The site on this RelE/ParE family toxin, from a type II toxin-antitoxin system of Rhizobium rosettiformans, posed a problem of mixed chemistry. Its helices and strands set aliphatic and aromatic side chains, which gain from being buried, close to charged and polar groups, which need partners when water is displaced. The binder was a nanobody, numbered here sequentially along its chain, as is the target.

Target sequence: MTRPLIIHPDAAGELNDLYDYIAEHSGPDRAWGYVSAIKSFLVDLCAYPERGSLRSSAVDGLRIIGFRRRLSIAFVARDGDVLVLGFFYAGRSIDAALLAQRVNLTEGR

Starting nanobody: EVQLVESGGGLVQAGESLRLSCAASGSISSIDTVGWYRQPPGKQREGVAAIAPVDLLAYAESVKGRFAISKANAKNTVYLQMNSLRPEDTAVYYCKVQRRGVNYWGQGTQVTVSS

Every structure and outcome below was computed, and nothing was measured.

## Candidate 1: Pro53→Ile

Pro53, in the nanobody's CDR2, rested against target Asn16. With isoleucine there, computed binding went up. Ile53 reached target Leu15, Tyr19, Trp32 and Val35, although binder Val54 lost touch with target Ser36. The branched hydrocarbon probably covered a hydrophobic patch that the compact proline ring had missed. This became the running best.

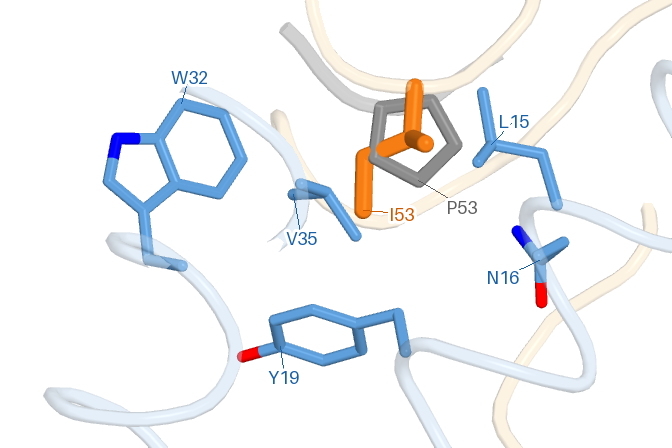
Pro53→Ile beside target Leu15, Asn16, Tyr19, Trp32 and Val35, with the old side chain gray, the new one orange and target residues blue. Dashes in these pictures mark polar contacts in a single prediction; the text follows the consensus of the predictions, so the two can differ.

## Candidate 2: Ser30→Leu/Gln98→Val

Ser30 in CDR1 lay against target Trp32, while Gln98 in CDR3 touched target Asn16 and hydrogen-bonded to Asp17. Computed binding fell sharply. Both new residues kept the packing, but valine could not bond to Asp17. Leaving that carboxylate without its partner is a plausible cause, though the two mutations were not separated.

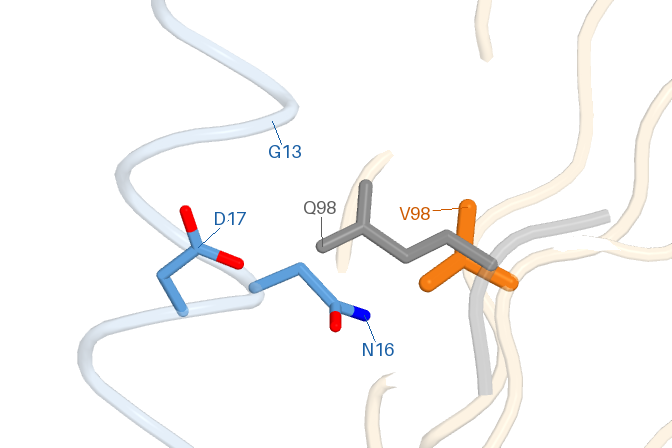
Gln98→Val with target Gly13, Asn16 and Asp17.

## Candidate 3: Leu56→Ile/Tyr59→Lys

In CDR2, Leu56 contacted target Lys39, and Tyr59 paired backbone to backbone with target Ile7. Computed binding went far down, and the complex could not be modelled reliably. Branching closer to the backbone at 56, or a charge replacing the ring at 59, may have disturbed this stretch.

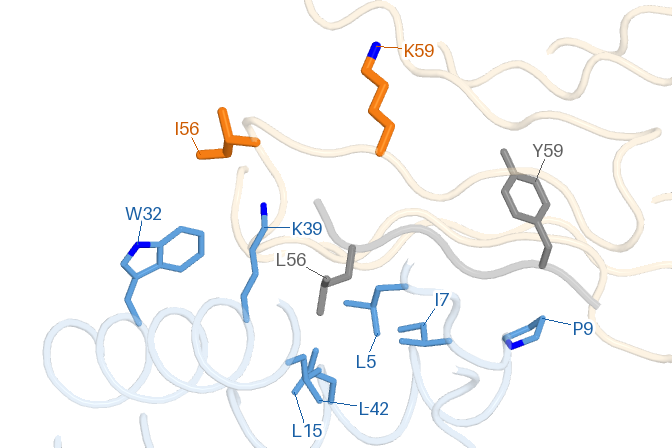
Leu56→Ile/Tyr59→Lys laid onto the earlier design's pose, near target Leu5, Ile7, Pro9 and Lys39.

## Candidate 4: Ile53→Asp/Gly101→Trp

Ile53 sat on the hydrophobic patch, and the backbone of Gly101 in CDR3 hydrogen-bonded to target Asp20. The pair brought a steep drop in computed binding and left the pose uncertain. Burying a carboxylate at 53 would be costly, and tryptophan may have crowded the helix, so either could have been responsible.

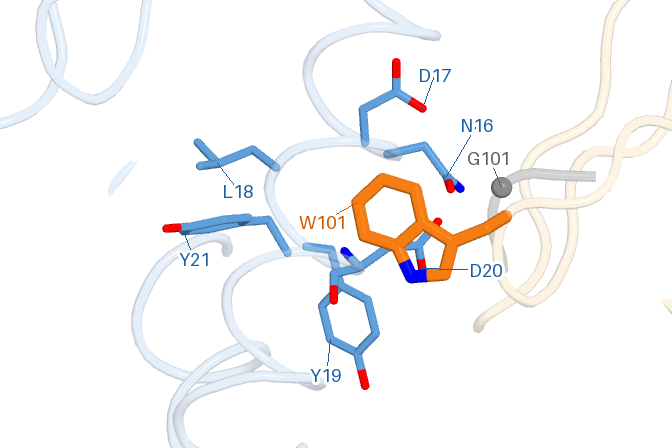
Gly101→Trp laid onto the earlier design's pose, near target Asn16, Asp17, Asp20 and Tyr21.

## Candidate 5: Ile31→Arg/Tyr59→Phe

Ile31 in CDR1 leaned on target Tyr19 and Trp32, with a backbone hydrogen bond to Asn16. Tyr59 held the backbone pairing with target Ile7. Computed binding rose. Arg31 kept both aromatic contacts and traded the Asn16 bond for one to Tyr19, while Phe59 kept the pairing and added contact with target Ile6. Arginine can both lie against rings and donate hydrogen bonds, which may have suited this spot, but either mutation could have contributed. Both entered the running best.

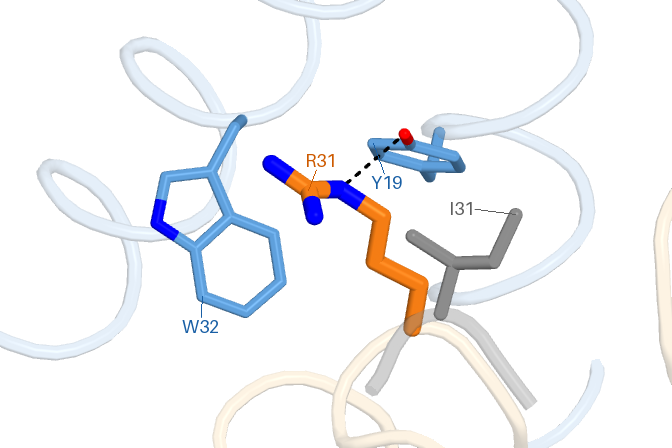
Ile31→Arg next to target Tyr19 and Trp32.

## Candidate 6: Ser30→Gly/Gly101→Arg

Ser30 now only grazed target Trp32, and Gly101 still bonded to target Asp20. Computed binding went down, even though Arg101 kept that backbone bond and added a salt bridge to target Glu24. The contacts did not explain the loss. An exposed salt bridge often contributes little, and moving glycines can change how loops behave.

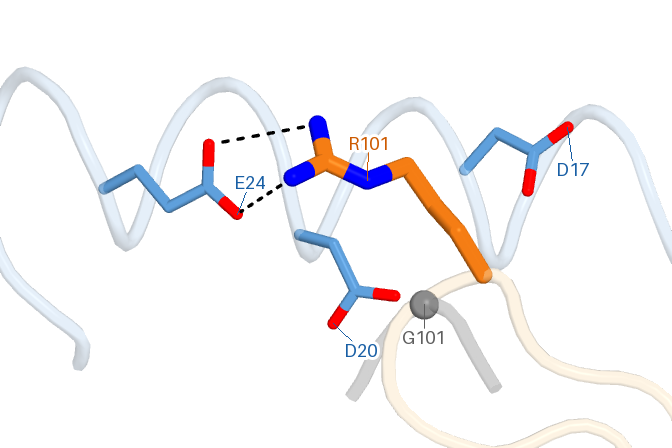
Gly101→Arg with target Asp17, Asp20 and Glu24.

## Candidate 7: Val54→Gly

Val54 in CDR2 nestled against target Trp32, Val35 and Lys39, and its backbone hydrogen-bonded to Lys39. Removing the side chain sent computed binding far down. The hydrogen bond survived but the packing vanished, suggesting that valine's hydrocarbon bulk was an important part of the interface.

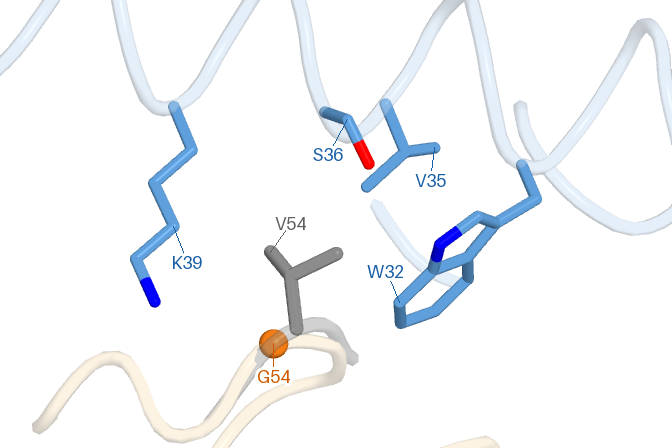
Val54→Gly near target Trp32, Val35, Ser36 and Lys39.

## Candidate 8: Ala52→Thr

Ala52 in CDR2 touched target Ala12. Computed binding stayed about level. Thr52 also reached target Leu15, while binder Ile53 gave up target Leu15 and Trp32 for Asn16. Binder Leu56 picked up target Leu5, and binder Gln98 gained a backbone hydrogen bond with target Asn16. Gains and losses apparently cancelled, and the mutation was not kept.

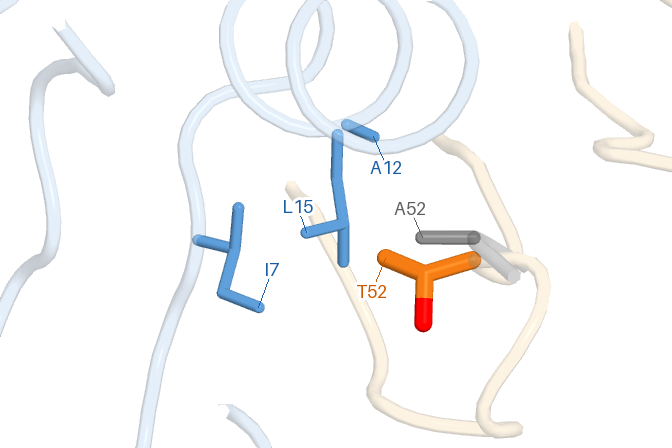
Ala52→Thr beside target Ile7, Ala12 and Leu15.

## Candidate 9: Ser30→Asn/Leu56→Asp

Ser30 had marginal contact with target Trp32, whereas Leu56 lay against target Ile7 and Lys39. Computed binding dropped heavily, and no dependable pose emerged. Aspartate might in principle pair with Lys39, but it probably suited the hydrophobic surroundings poorly. A contribution from Asn30 could not be excluded.

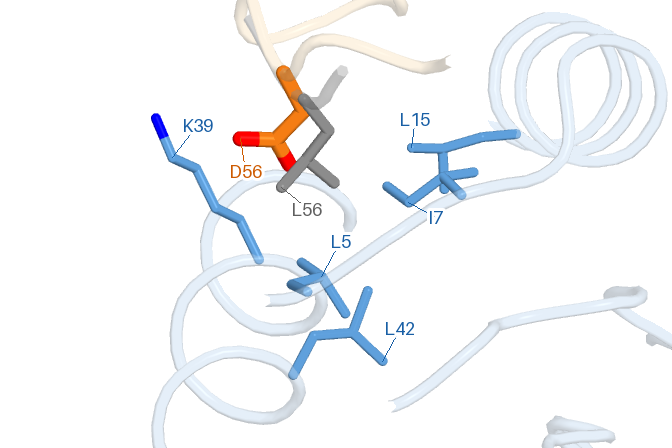
Leu56→Asp among target Leu5, Ile7, Leu15, Lys39 and Leu42.

## Candidate 10: Leu57→Ile

Leu57 in CDR2 met target Ile7 through a hydrogen bond between backbones. The swap left computed binding essentially unchanged. Ile57 only brushed Ile7, and framework Glu61 gained contact with target Leu83. With the side chain away from the target, the choice of isomer probably mattered little. Leucine stayed.

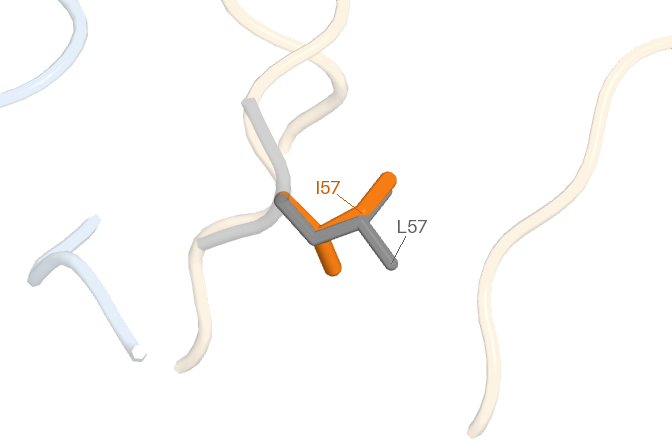
Leu57→Ile, with no target residue close enough to be drawn.

## Candidate 11: Ser30→Gly/Phe59→Tyr

Ser30 was at the edge of target Trp32, and Phe59 contacted target Ile6 while pairing with Ile7. Computed binding declined. Tyr59 kept the pairing but lost the Ile6 contact, consistent with a preference for phenylalanine. However, Gly30 had also been present in candidate 6, so a looser CDR1 could account for both declines.

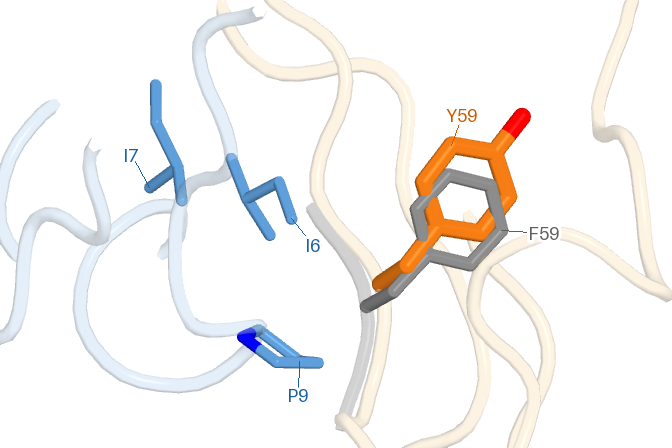
Phe59→Tyr with target Ile6, Ile7 and Pro9.

## Candidate 12: Asp32→Asn/Ala52→Thr

Binder Asp32 in CDR1 skimmed target Asn16, and Ala52 touched target Ala12. Up went computed binding. Both new residues kept those contacts, while binder Leu56 gained target Leu5 and binder Ile53 lost target Trp32. Since Thr52 alone had been neutral, the gain probably came from Asn32 or from the combination. Removing a negative charge near a helix bearing target Asp17 and Asp20 may have eased repulsion. This became the running best.

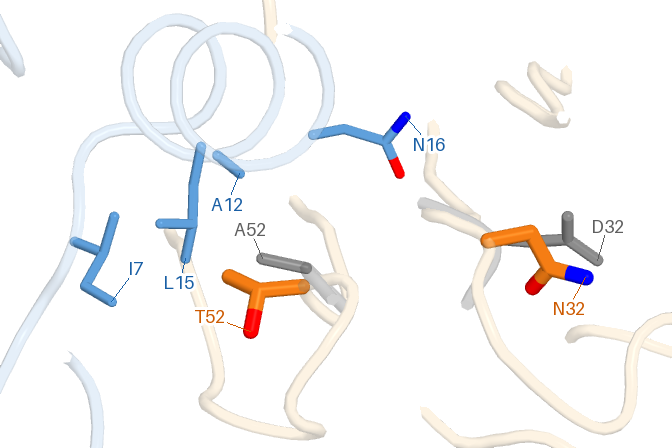
Asp32→Asn/Ala52→Thr near target Ile7, Ala12, Leu15 and Asn16.

## Candidate 13: Asn32→Ser/Arg100→Lys

Asn32 and CDR3's Arg100 made only glancing contact with target Asn16 and Asp20, respectively. Computed binding held steady. Those contacts stayed marginal, and binder Leu57 paired its backbone with target Ile7. Each swap preserved charge at a peripheral position, which probably explained the indifference. Neither was carried forward.

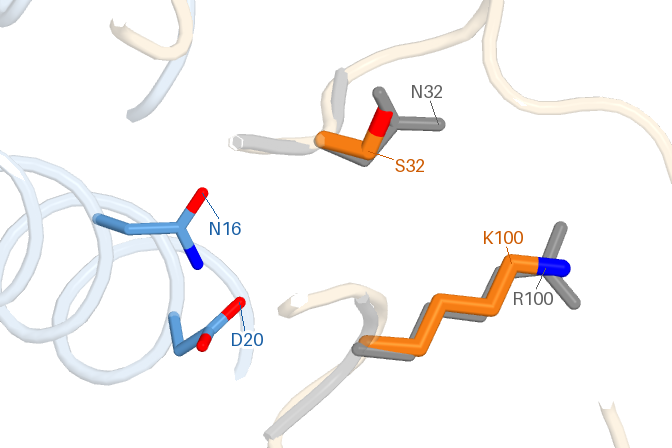
Asn32→Ser/Arg100→Lys with target Asn16 and Asp20.

## Candidate 14: Thr33→Ile

Thr33 in CDR1 sat against target Asn16, hydrogen-bonding to it through both side chain and backbone. A large fall in computed binding followed. Ile33 touched target Ala12 and Asn16 but made neither bond. Binder Arg31 also lost a bond to the backbone of target Pro28, and target Leu15 passed from binder Ile53 to Thr52. Extra hydrocarbon apparently could not replace the hydroxyl that satisfied the Asn16 amide.

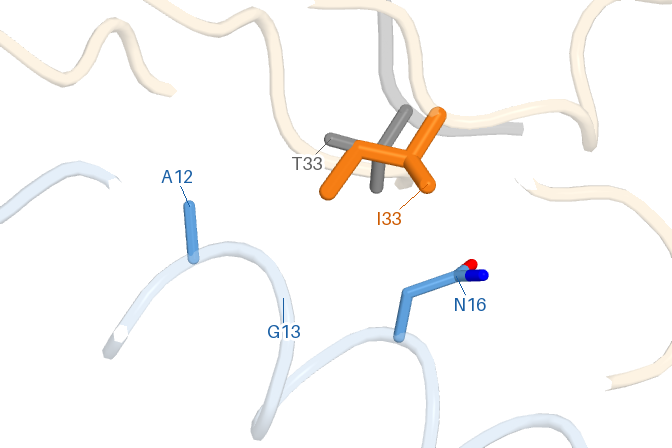
Thr33→Ile beside target Ala12, Gly13 and Asn16.

## Candidate 15: Ile53→Arg/Arg100→Lys

Ile53 covered target Leu15, Asn16 and Tyr19, while Arg100 was just within reach of target Asp20. Computed binding went down by a wide margin. Arg53 bonded to Asn16, lay against Tyr19 and Trp32 and formed a salt bridge with Asp20, to which Lys100 made a backbone bond. Yet Leu15 lost its isoleucine partner, and binder Arg31 lost its hold on target Tyr19 and Pro28. Lys100 had been tolerated in candidate 13, so Arg53 was the likelier cause, perhaps by competing with Arg31.

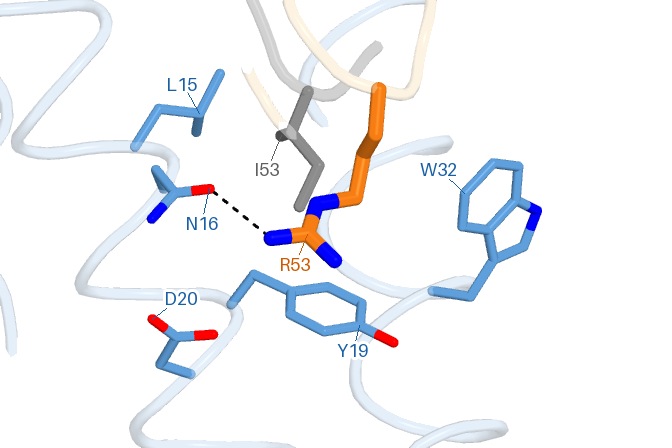
Ile53→Arg among target Leu15, Asn16, Tyr19, Asp20 and Trp32.

## Candidate 16: Asn32→Ser

Asn32, at the fringe of target Asn16, was changed on its own. Computed binding hardly moved. Serine made the same faint contact, suggesting that a small neutral polar residue was sufficient and the amide itself unnecessary. The running best kept asparagine.

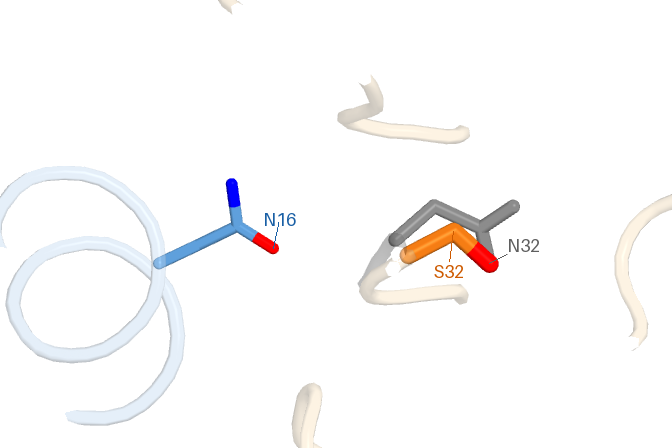
Asn32→Ser next to target Asn16.

## Candidate 17: Arg31→Ile/Val54→Phe

Arg31 lay on target Tyr19 and Trp32, bonding to Tyr19 and the Pro28 backbone. Val54 fitted against target Trp32, Val35 and Lys39. Computed binding plunged, and the nanobody could not be placed with confidence. Earlier designs had docked with Ile31, so an oversized ring at 54 was the stronger suspect, though losing arginine's bonds may have added to the cost.

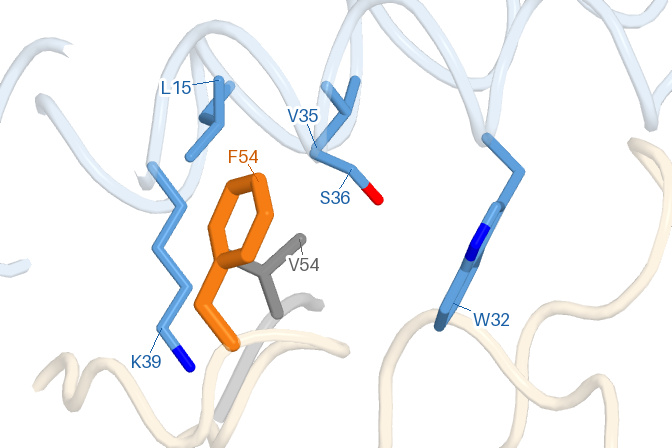
Val54→Phe near target Leu15, Trp32, Val35, Ser36 and Lys39.

## Candidate 18: Asn32→Tyr/Ala58→Leu

Asn32 scarcely reached target Asn16, and Ala58 in CDR2 was tucked against target Ile7 and Pro9. Computed binding was much lower, with no trustworthy pose. Both mutations added bulk. Leucine may have pushed apart the neighboring backbone pairing, or tyrosine may have disrupted CDR1.

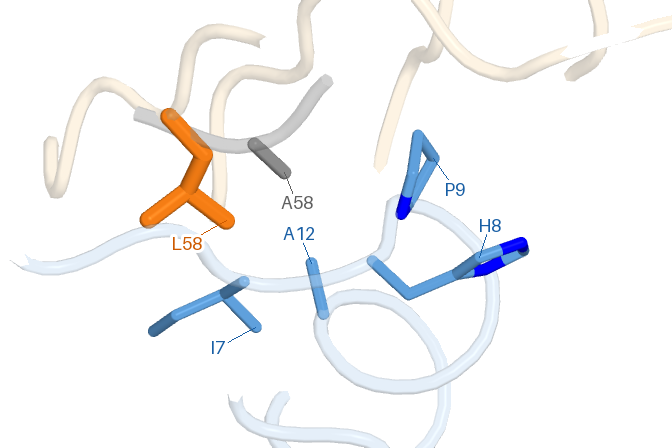
Ala58→Leu with target Ile7, His8, Pro9 and Ala12.

## Candidate 19: Val54→Asp/Leu57→Met

Val54 packed against target Trp32, Val35 and Lys39, while Leu57 loosely bordered target Leu5, Ile6 and Ile7. Computed binding went down steeply, and the model gave no clear docking arrangement. Position 57 had tolerated another hydrophobic residue, so the likelier cause was a carboxylate against Trp32 and Val35, despite the nearby lysine.

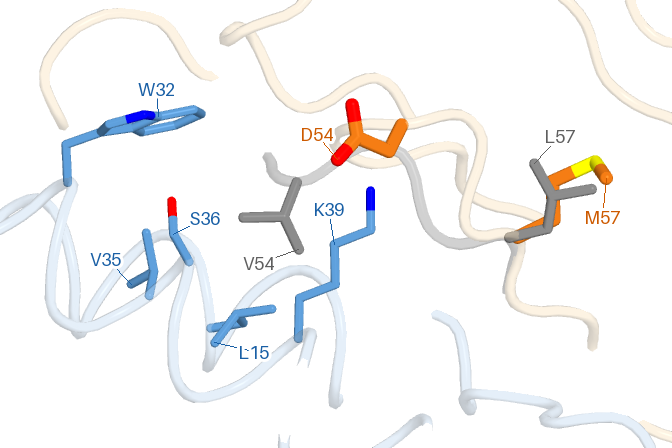
Val54→Asp/Leu57→Met laid onto the earlier design's pose, near target Leu15, Trp32, Val35 and Lys39.

## The resulting design

Candidate 12 was the best overall, carrying Ile31→Arg/Asp32→Asn/Ala52→Thr/Pro53→Ile/Tyr59→Phe. Its computed binding was far above that of the start, and its interface was predicted with confidence.

Final nanobody: EVQLVESGGGLVQAGESLRLSCAASGSISSRNTVGWYRQPPGKQREGVAAITIVDLLAFAESVKGRFAISKANAKNTVYLQMNSLRPEDTAVYYCKVQRRGVNYWGQGTQVTVSS

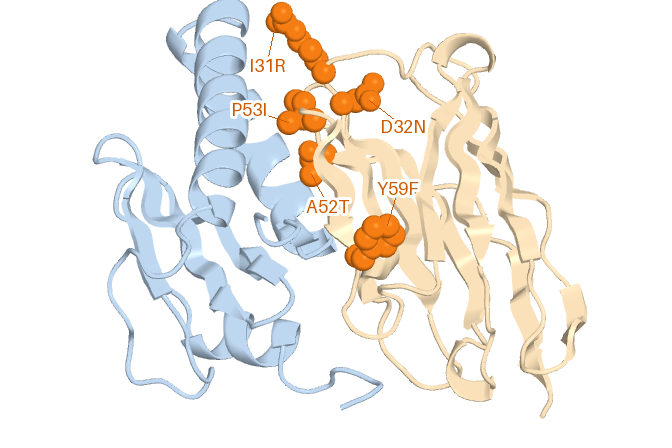
The whole final complex, with the target pale blue, the binder pale orange and side chains that differ from the start as orange spheres.

## What the predictions favored

The predictions favored medium-sized aliphatic residues in CDR2: Ile53 against target Leu15 and Tyr19, Val54 against target Trp32, Val35 and Lys39, and Leu56 against target Leu5 and Ile7. Beside them, the best design kept a small Ala58 and paired the Phe59 backbone with target Ile7.

Polar target groups were best met with hydrogen bonds, most clearly from binder Thr33 to target Asn16. Binder Gln98 bonded to target Asp17, the Gly101 backbone to target Asp20, and Arg31 to target Tyr19 and the Pro28 backbone. Binder position 32 appeared to prefer a small neutral polar residue. Framework Glu61 and Lys64 formed salt bridges with target Arg78 and Asp81, but were never varied.

The clearest things to avoid were removing the side chain at binder position 54 and replacing Thr33 with a hydrophobic residue. Paired mutations also argued, less directly, against charge at binder positions 53, 54 and 56, extra bulk at 54 and 58, and glycine at 30. Neither candidate that added a salt bridge raised computed binding.